# A nanobody against a DUF6922 domain-containing protein

The target was a DUF6922 domain-containing protein from a Deltaproteobacteria bacterium.

Target sequence: MIKPETIPDHILRCFWSYDLTKLDLDRHKNFIITQVLNYGDWQGVKWLYENYSEDDLKQVIKEPRRGLWFKRALNFWLTVLEIDLPPKEFDRATFR

Starting nanobody, numbered sequentially along the chain: DVQLVESGGGLVQPGGSLRLSCAYSGSISRHAIMDWYRQAPGKERELVAGIIIMARGGADSTNYADSVKGRFTISRDSAKNTVYLQMNSLKPEDTAVYYCNASRWKSDPLRDYWGQGTQVTVSS

Structure prediction before any mutation:
């Protein structure tokens, strides 16, 4: 569970419509990583590195959830993490 | 053990240039973020520039503080395990101790390591 008083402002911006007191770093890993990689700034990405492993990020990117990704963000992180994603999966994951 | 060693600082006149180096030894994960910070007397340490280290292909992704955009350039030489900060058009307000830092994955035992810093002084 993420405690409200310990959440940096740059992370809060990624979750503007969600109750952060109900988010758990382990249980909601996929959602947290997805939101920060899509909406986060430089500091948000550094926070992810501090709280998750490289494998955690890779697992999220290998199976991106339908419709949650900006095309630019997904393409960037596939490149950074060296993940090949079939075009169908890329199209399914990105916001239309 | 991973060590970060900054070098290249010195005294320079306004408008001058310096190139800082951050040499790292030991094991660093692929896709690390390497940053330069600076701290002037009586001020908090601030981010200056950062680079995401790409293992293969693609251009490195960089980030700059607004106060240094267009004047400073961060780069790397993976063959030498070194990140550089090229500082051009230096101003007195750039005077600070400059530190490099590596953002490491959660399980990395040395994720909070900082170098000793290198002094940059810009004055007439």
């Amino acid at each position: 569970m993420i405690k409200p008083e310990t959440i940096p402002d740059h992370i809060l911006r990624c979750f503007w419509s969600y109750d952060l007191t109900k988010l758990d770093l382990d249980r909601h890993k996929n959602f947290i990583i997805t939101q920060v990689l899509n909406y986060g700034d430089w500091q948000g990405v550094k926070w992810l590195y501090e709280n998750y492993s490289e494998d955690d990020l890779k697992q999220v990117i290998k199976e991106p959830r339908r419709g949650l990704w900006f095309k630019r963000a997904l393409n960037f992180w596939l490149t950074v993490l060296e993940i090949d994603l079939p075009p169908k999966e890329f199209d399914r994951a990105t916001f239309r | 053990d991973v060590q970060l060693v900054e070098s290249g600082g010195g005294l320079v006149q306004p408008g001058g240039s310096l190139r800082l180096s951050c040499a790292y030894s030991g094991s660093i994960s692929r896709h690390a973020i390497m940053d330069w910070y600076r701290q002037a007397p009586g001020k908090e340490r601030e981010l200056v520039a950062g680079i995401i280290i790409m293992a293969r292909g693609g251009a490195d992704s960089t980030n700059y503080a607004d106060s240094v955009k267009g004047r400073f350039t961060i780069s790397r030489d993976s063959a030498k395990n070194t990140v550089y900060l090229q500082m051009n058009s230096l101003k007195p307000e750039d005077t600070a101790v400059y530190y490099c830092n590596a953002s490491r994955w959660k399980s990395d035992p040395l994720r909070d390591y900082w170098g000793q810093g290198t002094q940059v002084t810009v004055s007439s």

Every structure and outcome described here came from computation, and none from experiment.

## The CDR loops

As a result of G50P+A55L+N101T+R111D, predicted affinity decreased. Neither this variant nor the starting nanobody could be placed reliably on the target, so no contacts explained the drop. The starting design remained the baseline, the best design so far.

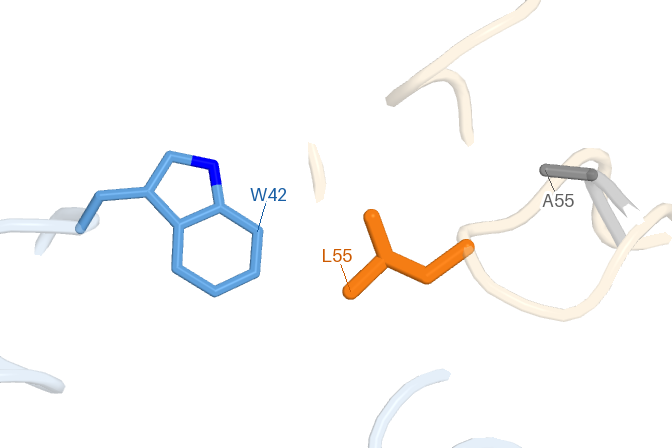
A55L near target W42, with the old binder overlaid on the new pose, the old side chain gray, the new one orange and the target blue. Only one of the repeated predictions is pictured each time, with dashes for its possible hydrogen bonds; a bond that most other predictions lack is treated as absent in the text.

The H31R+N101Q+R104L+W105L variant, set against the baseline, was a weaker predicted binder. These CDR1 and CDR3 substitutions also left the binding mode unresolved, and none was kept.

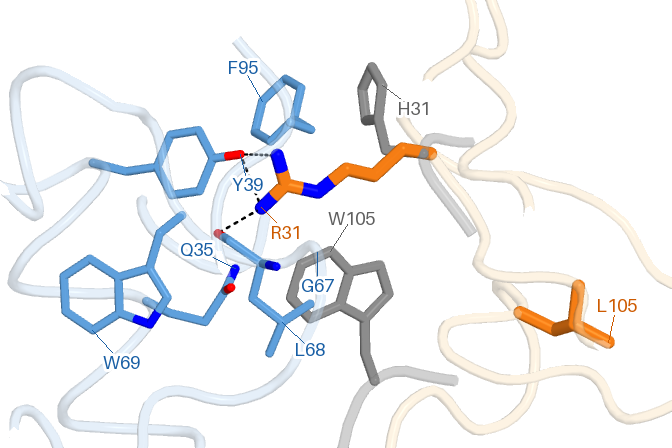
H31R and W105L with target Q35, Y39, W69 and F95, the old binder overlaid on the new pose.

For R30K+S103V+W105F, predicted binding was up. A defined complex emerged, with binder V103 against target K46 and binder F105 among target Y49, S53, E54 and L57; binder K30 had no consistent partner. The two hydrophobic CDR3 side chains plausibly seated the loop on the target's helices, although neither was tested alone. This variant became the baseline.

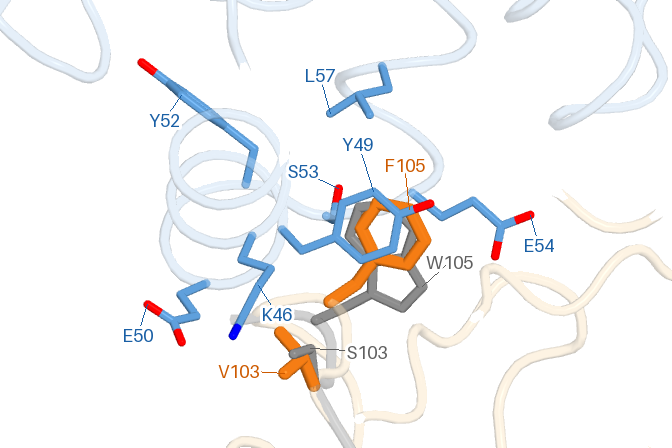
W105F and S103V with target K46, Y49, S53, E54 and L57.

## The W42 helix and CDR3

With I33L+G50Y, modelled binding dropped sharply. Binder I33 had rested against target W42, K46 and Y49, while binder G50 just grazed W42. The variant had no reliable placement, perhaps because tyrosine needed room that the tryptophan occupied, though leucine could have contributed.

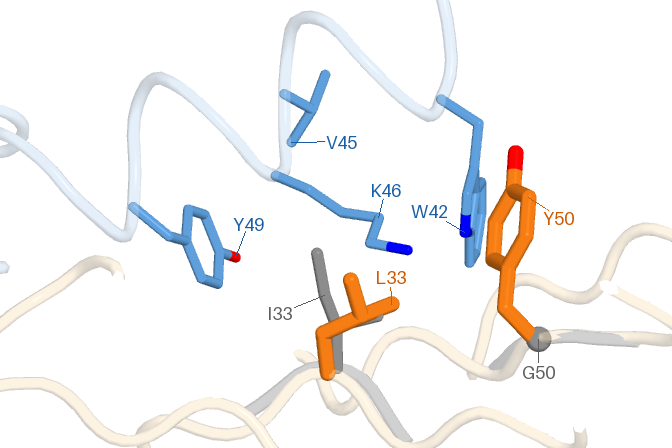
I33L and G50Y overlaid on the earlier pose, with target W42, V45, K46 and Y49.

After L110P, predicted affinity held about level. Neither leucine nor proline at this CDR3 position engaged the target consistently. A new contact between binder D35 and target K46 brought no clear benefit, and the baseline stood.

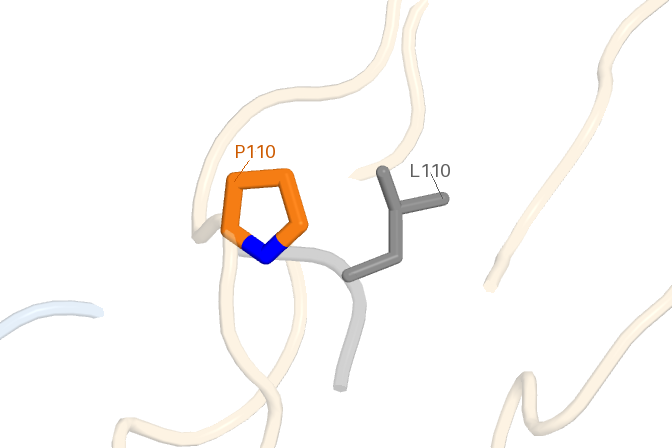
L110P, the old binder overlaid on the new pose, with no target residue near enough to draw.

The G50L variant was a far weaker predicted binder than the baseline. Replacing the CDR2 glycine beside target W42 was enough by itself to leave the complex unresolved, suggesting that the indole ring needed the space glycine left open.

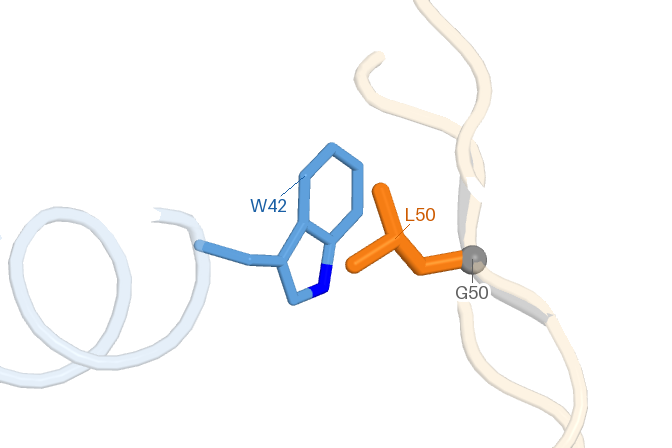
G50L overlaid on the earlier pose, beside target W42.

## Around target V80 and E50

The prediction for M54A+R111N was stronger binding. In CDR2, binder M54 had touched target F76 and V80, and alanine kept only V80. In CDR3, R111's hydrogen bond to the target E50 backbone gave way to glancing contacts with Y49 and E50. Elsewhere, binder I33 reached target V45, and binder R56 met target T79 and formed a salt bridge with D84. The smaller side chains may have let the loops settle better. Both were carried forward.

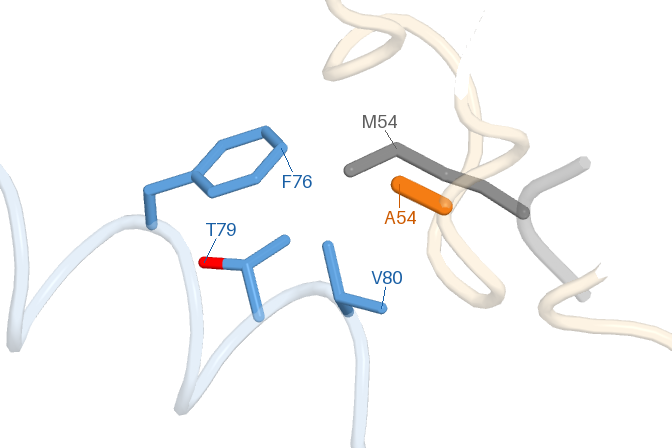
M54A with target F76, T79 and V80.

With D112N, modelled binding rose. Binder D112 in CDR3 had held a negative charge close to target E50, whereas asparagine hydrogen-bonded to that glutamate. An amide of nearly the same shape probably turned repulsion into attraction, and it joined the baseline.

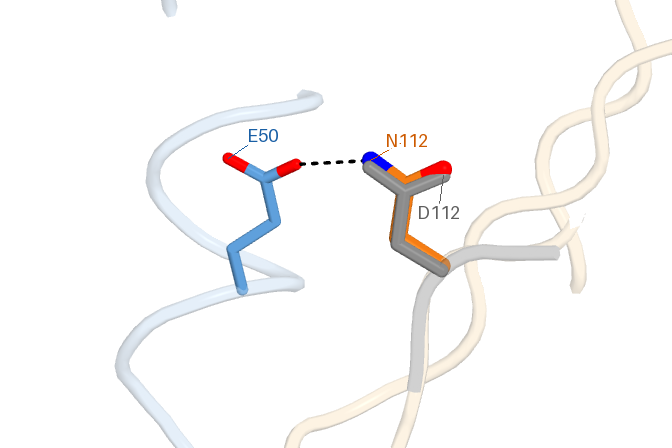
D112N beside target E50.

As a result of K30R+G50L+F105I+K106R, predicted affinity fell steeply. In the baseline, binder K30 now paired with target E82, and binder F105 lay among Y49, L57, L81 and their neighbors. Binder K106 made backbone hydrogen bonds with target Y49 and Y52. The variant lost any dependable placement, but G50L had already done that alone, so the other substitutions could not be judged.

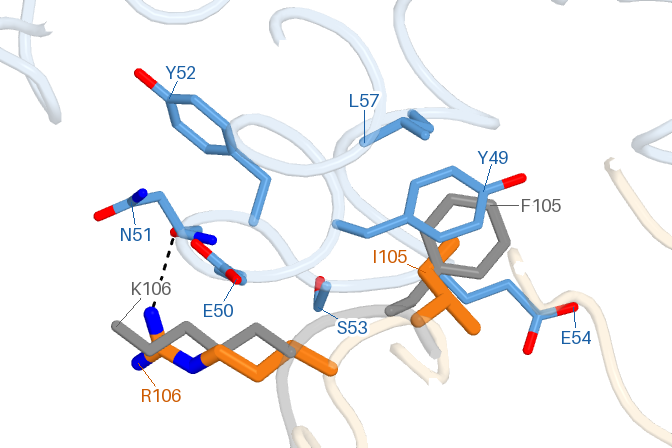
F105I and K106R with target Y49, E50, Y52, E54 and L57.

## CDR2 and the aromatic surface

G50L alone, set against the updated baseline, gave a much weaker predicted binder. Glycine's light contact with target W42 again gave way to an unresolved complex, so the gains elsewhere had not made leucine tolerable.

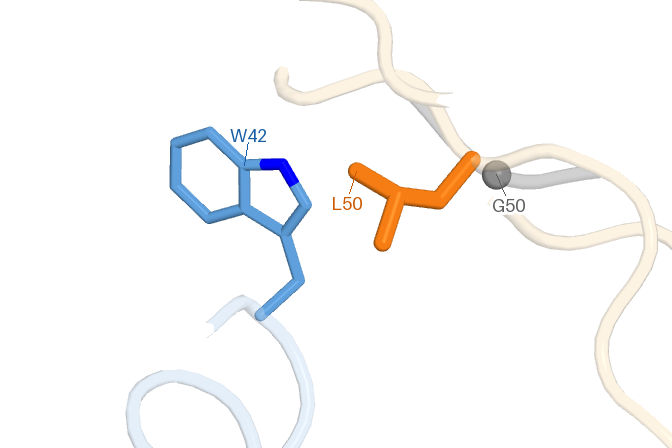
G50L beside target W42.

For M34V+I52L+I53F+G57P, computed binding was up. Binder L52 kept isoleucine's contacts with target W42 and W77 but exchanged F76 for V80. Binder F53 still only brushed V80, and V34 and P57 had no steady partners. Binder A55 gained a backbone hydrogen bond with target V80, while binder R56 lost its salt bridge to D84. A better fit of CDR2 against V80 seemed likely, though no single substitution could take the credit. All four entered the baseline.

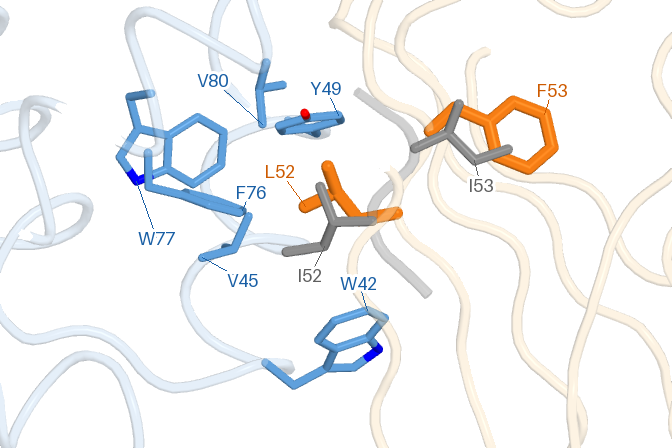
I52L and I53F with target W42, F76, W77 and V80.

With F53Y+N111H, modelled binding dropped. Either aromatic ring at binder position 53 merely skimmed target V80. Binder N111 had by now formed a hydrogen bond to the target Y49 backbone, which histidine traded for contact with E50. That lost bond was the likelier cause.

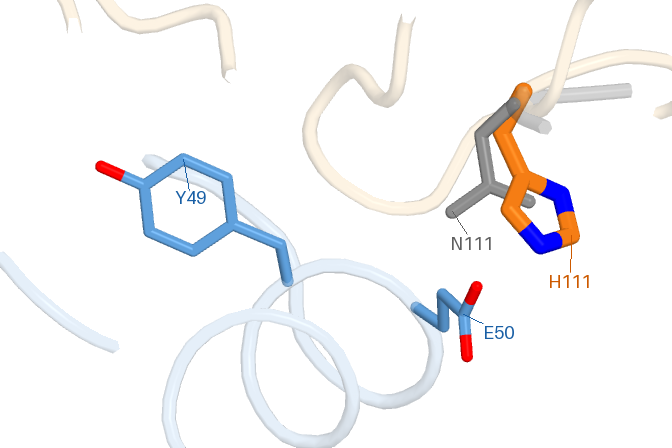
N111H with target Y49 and E50.

## CDR1 and CDR2 across the helices

Following H31R+A32P+F53A+N112S, predicted affinity decreased. Binder R31 kept histidine's hydrogen bond to the target V80 backbone and formed a salt bridge with E54, but brought positive charge near target K58. Binder P32 lost a faint contact with target Y49, A53 stayed marginal, and S112 lost the hydrogen bond to target E50. Either the repulsion or the missing bond could have outweighed the salt bridge.

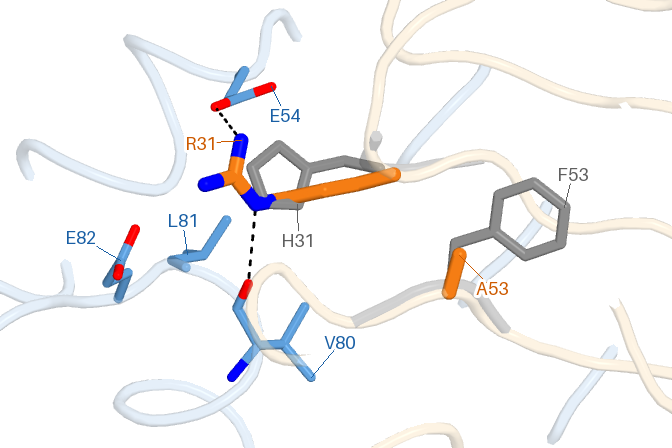
H31R and F53A with target E54, V80, L81 and E82.

The L52E variant was predicted to bind far more weakly than the baseline. Binder L52 had nestled among target W42, W77 and V80, and with glutamate no convincing complex formed. Burying a carboxylate on that hydrophobic surface was probably too costly.

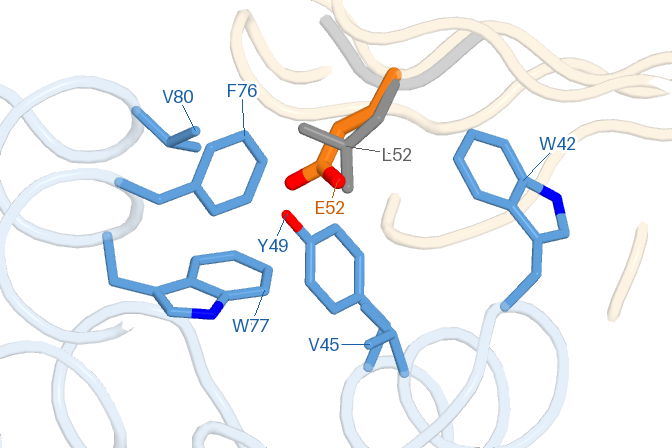
L52E overlaid on the earlier pose, with target W42, F76, W77 and V80.

For I33F+N111R, predicted binding was down. Binder F33 touched the same target residues as isoleucine (W42, V45, K46 and Y49), but binder L52 shifted from target V80 to Y49, possibly displaced by the larger ring. Binder R111 hydrogen-bonded to the backbone of target E50 instead of Y49. Either change could have been responsible.

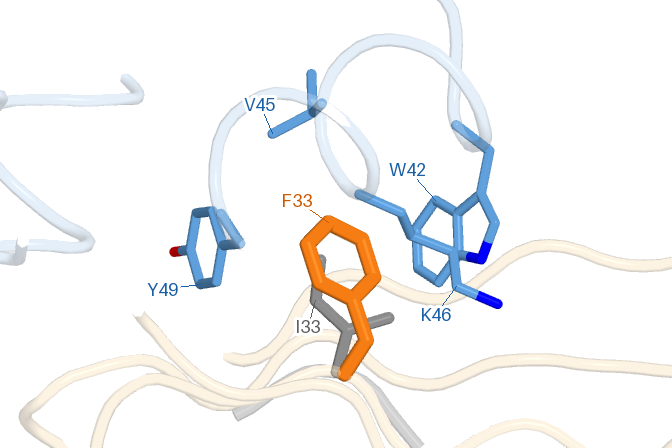
I33F with target W42, V45, K46 and Y49.

With A55K+N112Q, modelled binding fell. Binder K55 retained the backbone hydrogen bond with target V80 and the contact with E82, and binder Q112 still hydrogen-bonded to target E50. The contacts did not explain the loss.

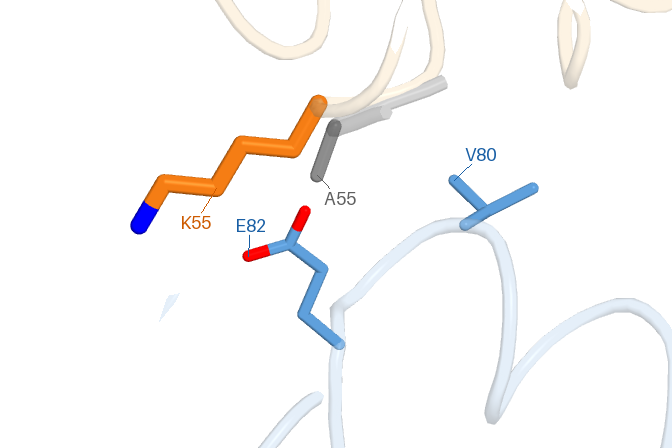
A55K with target V80 and E82.

As a result of H31I, predicted affinity decreased. Binder H31 had hydrogen-bonded to target E54 and the V80 backbone while leaning on V80 and L81; isoleucine held none of these contacts. Binder A32 and N111 gained some packing, but I33, V103 and F105 lost touch with target V45, K46 and S53, respectively. The polar ring apparently helped position both CDR1 and CDR3.

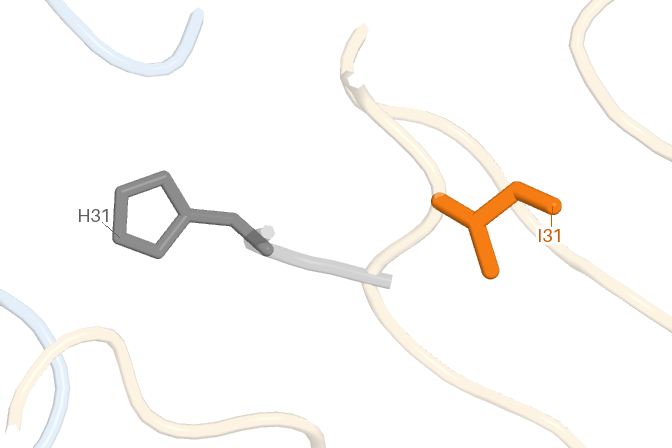
H31I, the old binder overlaid on the new pose, with no target residue near enough to draw.

The G50L variant, set against this baseline, was a far weaker predicted binder. This time the complex stayed defined, with leucine pressed against target W42. However, binder I33 lost its contact with W42, binder D35 its hydrogen bond to W42, and framework Y37 its hydrogen bond to target Q43. Leucine seemed to act as a wedge, holding its neighbors off the helix.

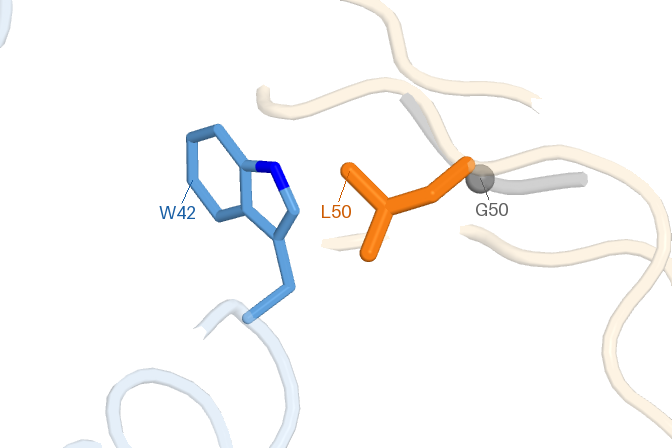
G50L with target W42.

## The whole interface

The best design carried R30K+M34V+I52L+I53F+M54A+G57P+S103V+W105F+R111N+D112N. It was predicted to bind far better than the start, through a confidently modelled interface.

Final sequence: DVQLVESGGGLVQPGGSLRLSCAYSGSISKHAIVDWYRQAPGKERELVAGILFAARPGADSTNYADSVKGRFTISRDSAKNTVYLQMNSLKPEDTAVYYCNAVRFKSDPLNNYWGQGTQVTVSS

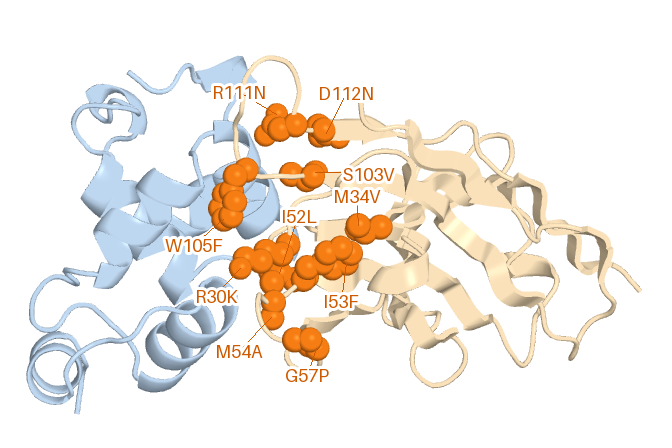
The final complex, with the target pale blue, the binder pale orange and side chains that differ from the start as orange spheres.

The predictions favored a hydrophobic center, with binder I33, L52, V103 and F105 covering the target surface around W42, K46, Y49, L57, W77 and V80. Around it they favored well-matched polar groups: binder H31 at target E54 and V80, N111 at the Y49 backbone, and a neutral N112 at E50. In the final model, binder D35, Y37 and N101 all bonded to target K46, binder K30 and R56 paired with target E82, and the backbones of binder A55 and K106 bonded to the target's own.

Above all, the predictions favored keeping glycine at binder position 50, beside target W42, and keeping negative charge out of position 52. They also disfavored an acid facing target E50 and isoleucine in place of binder H31.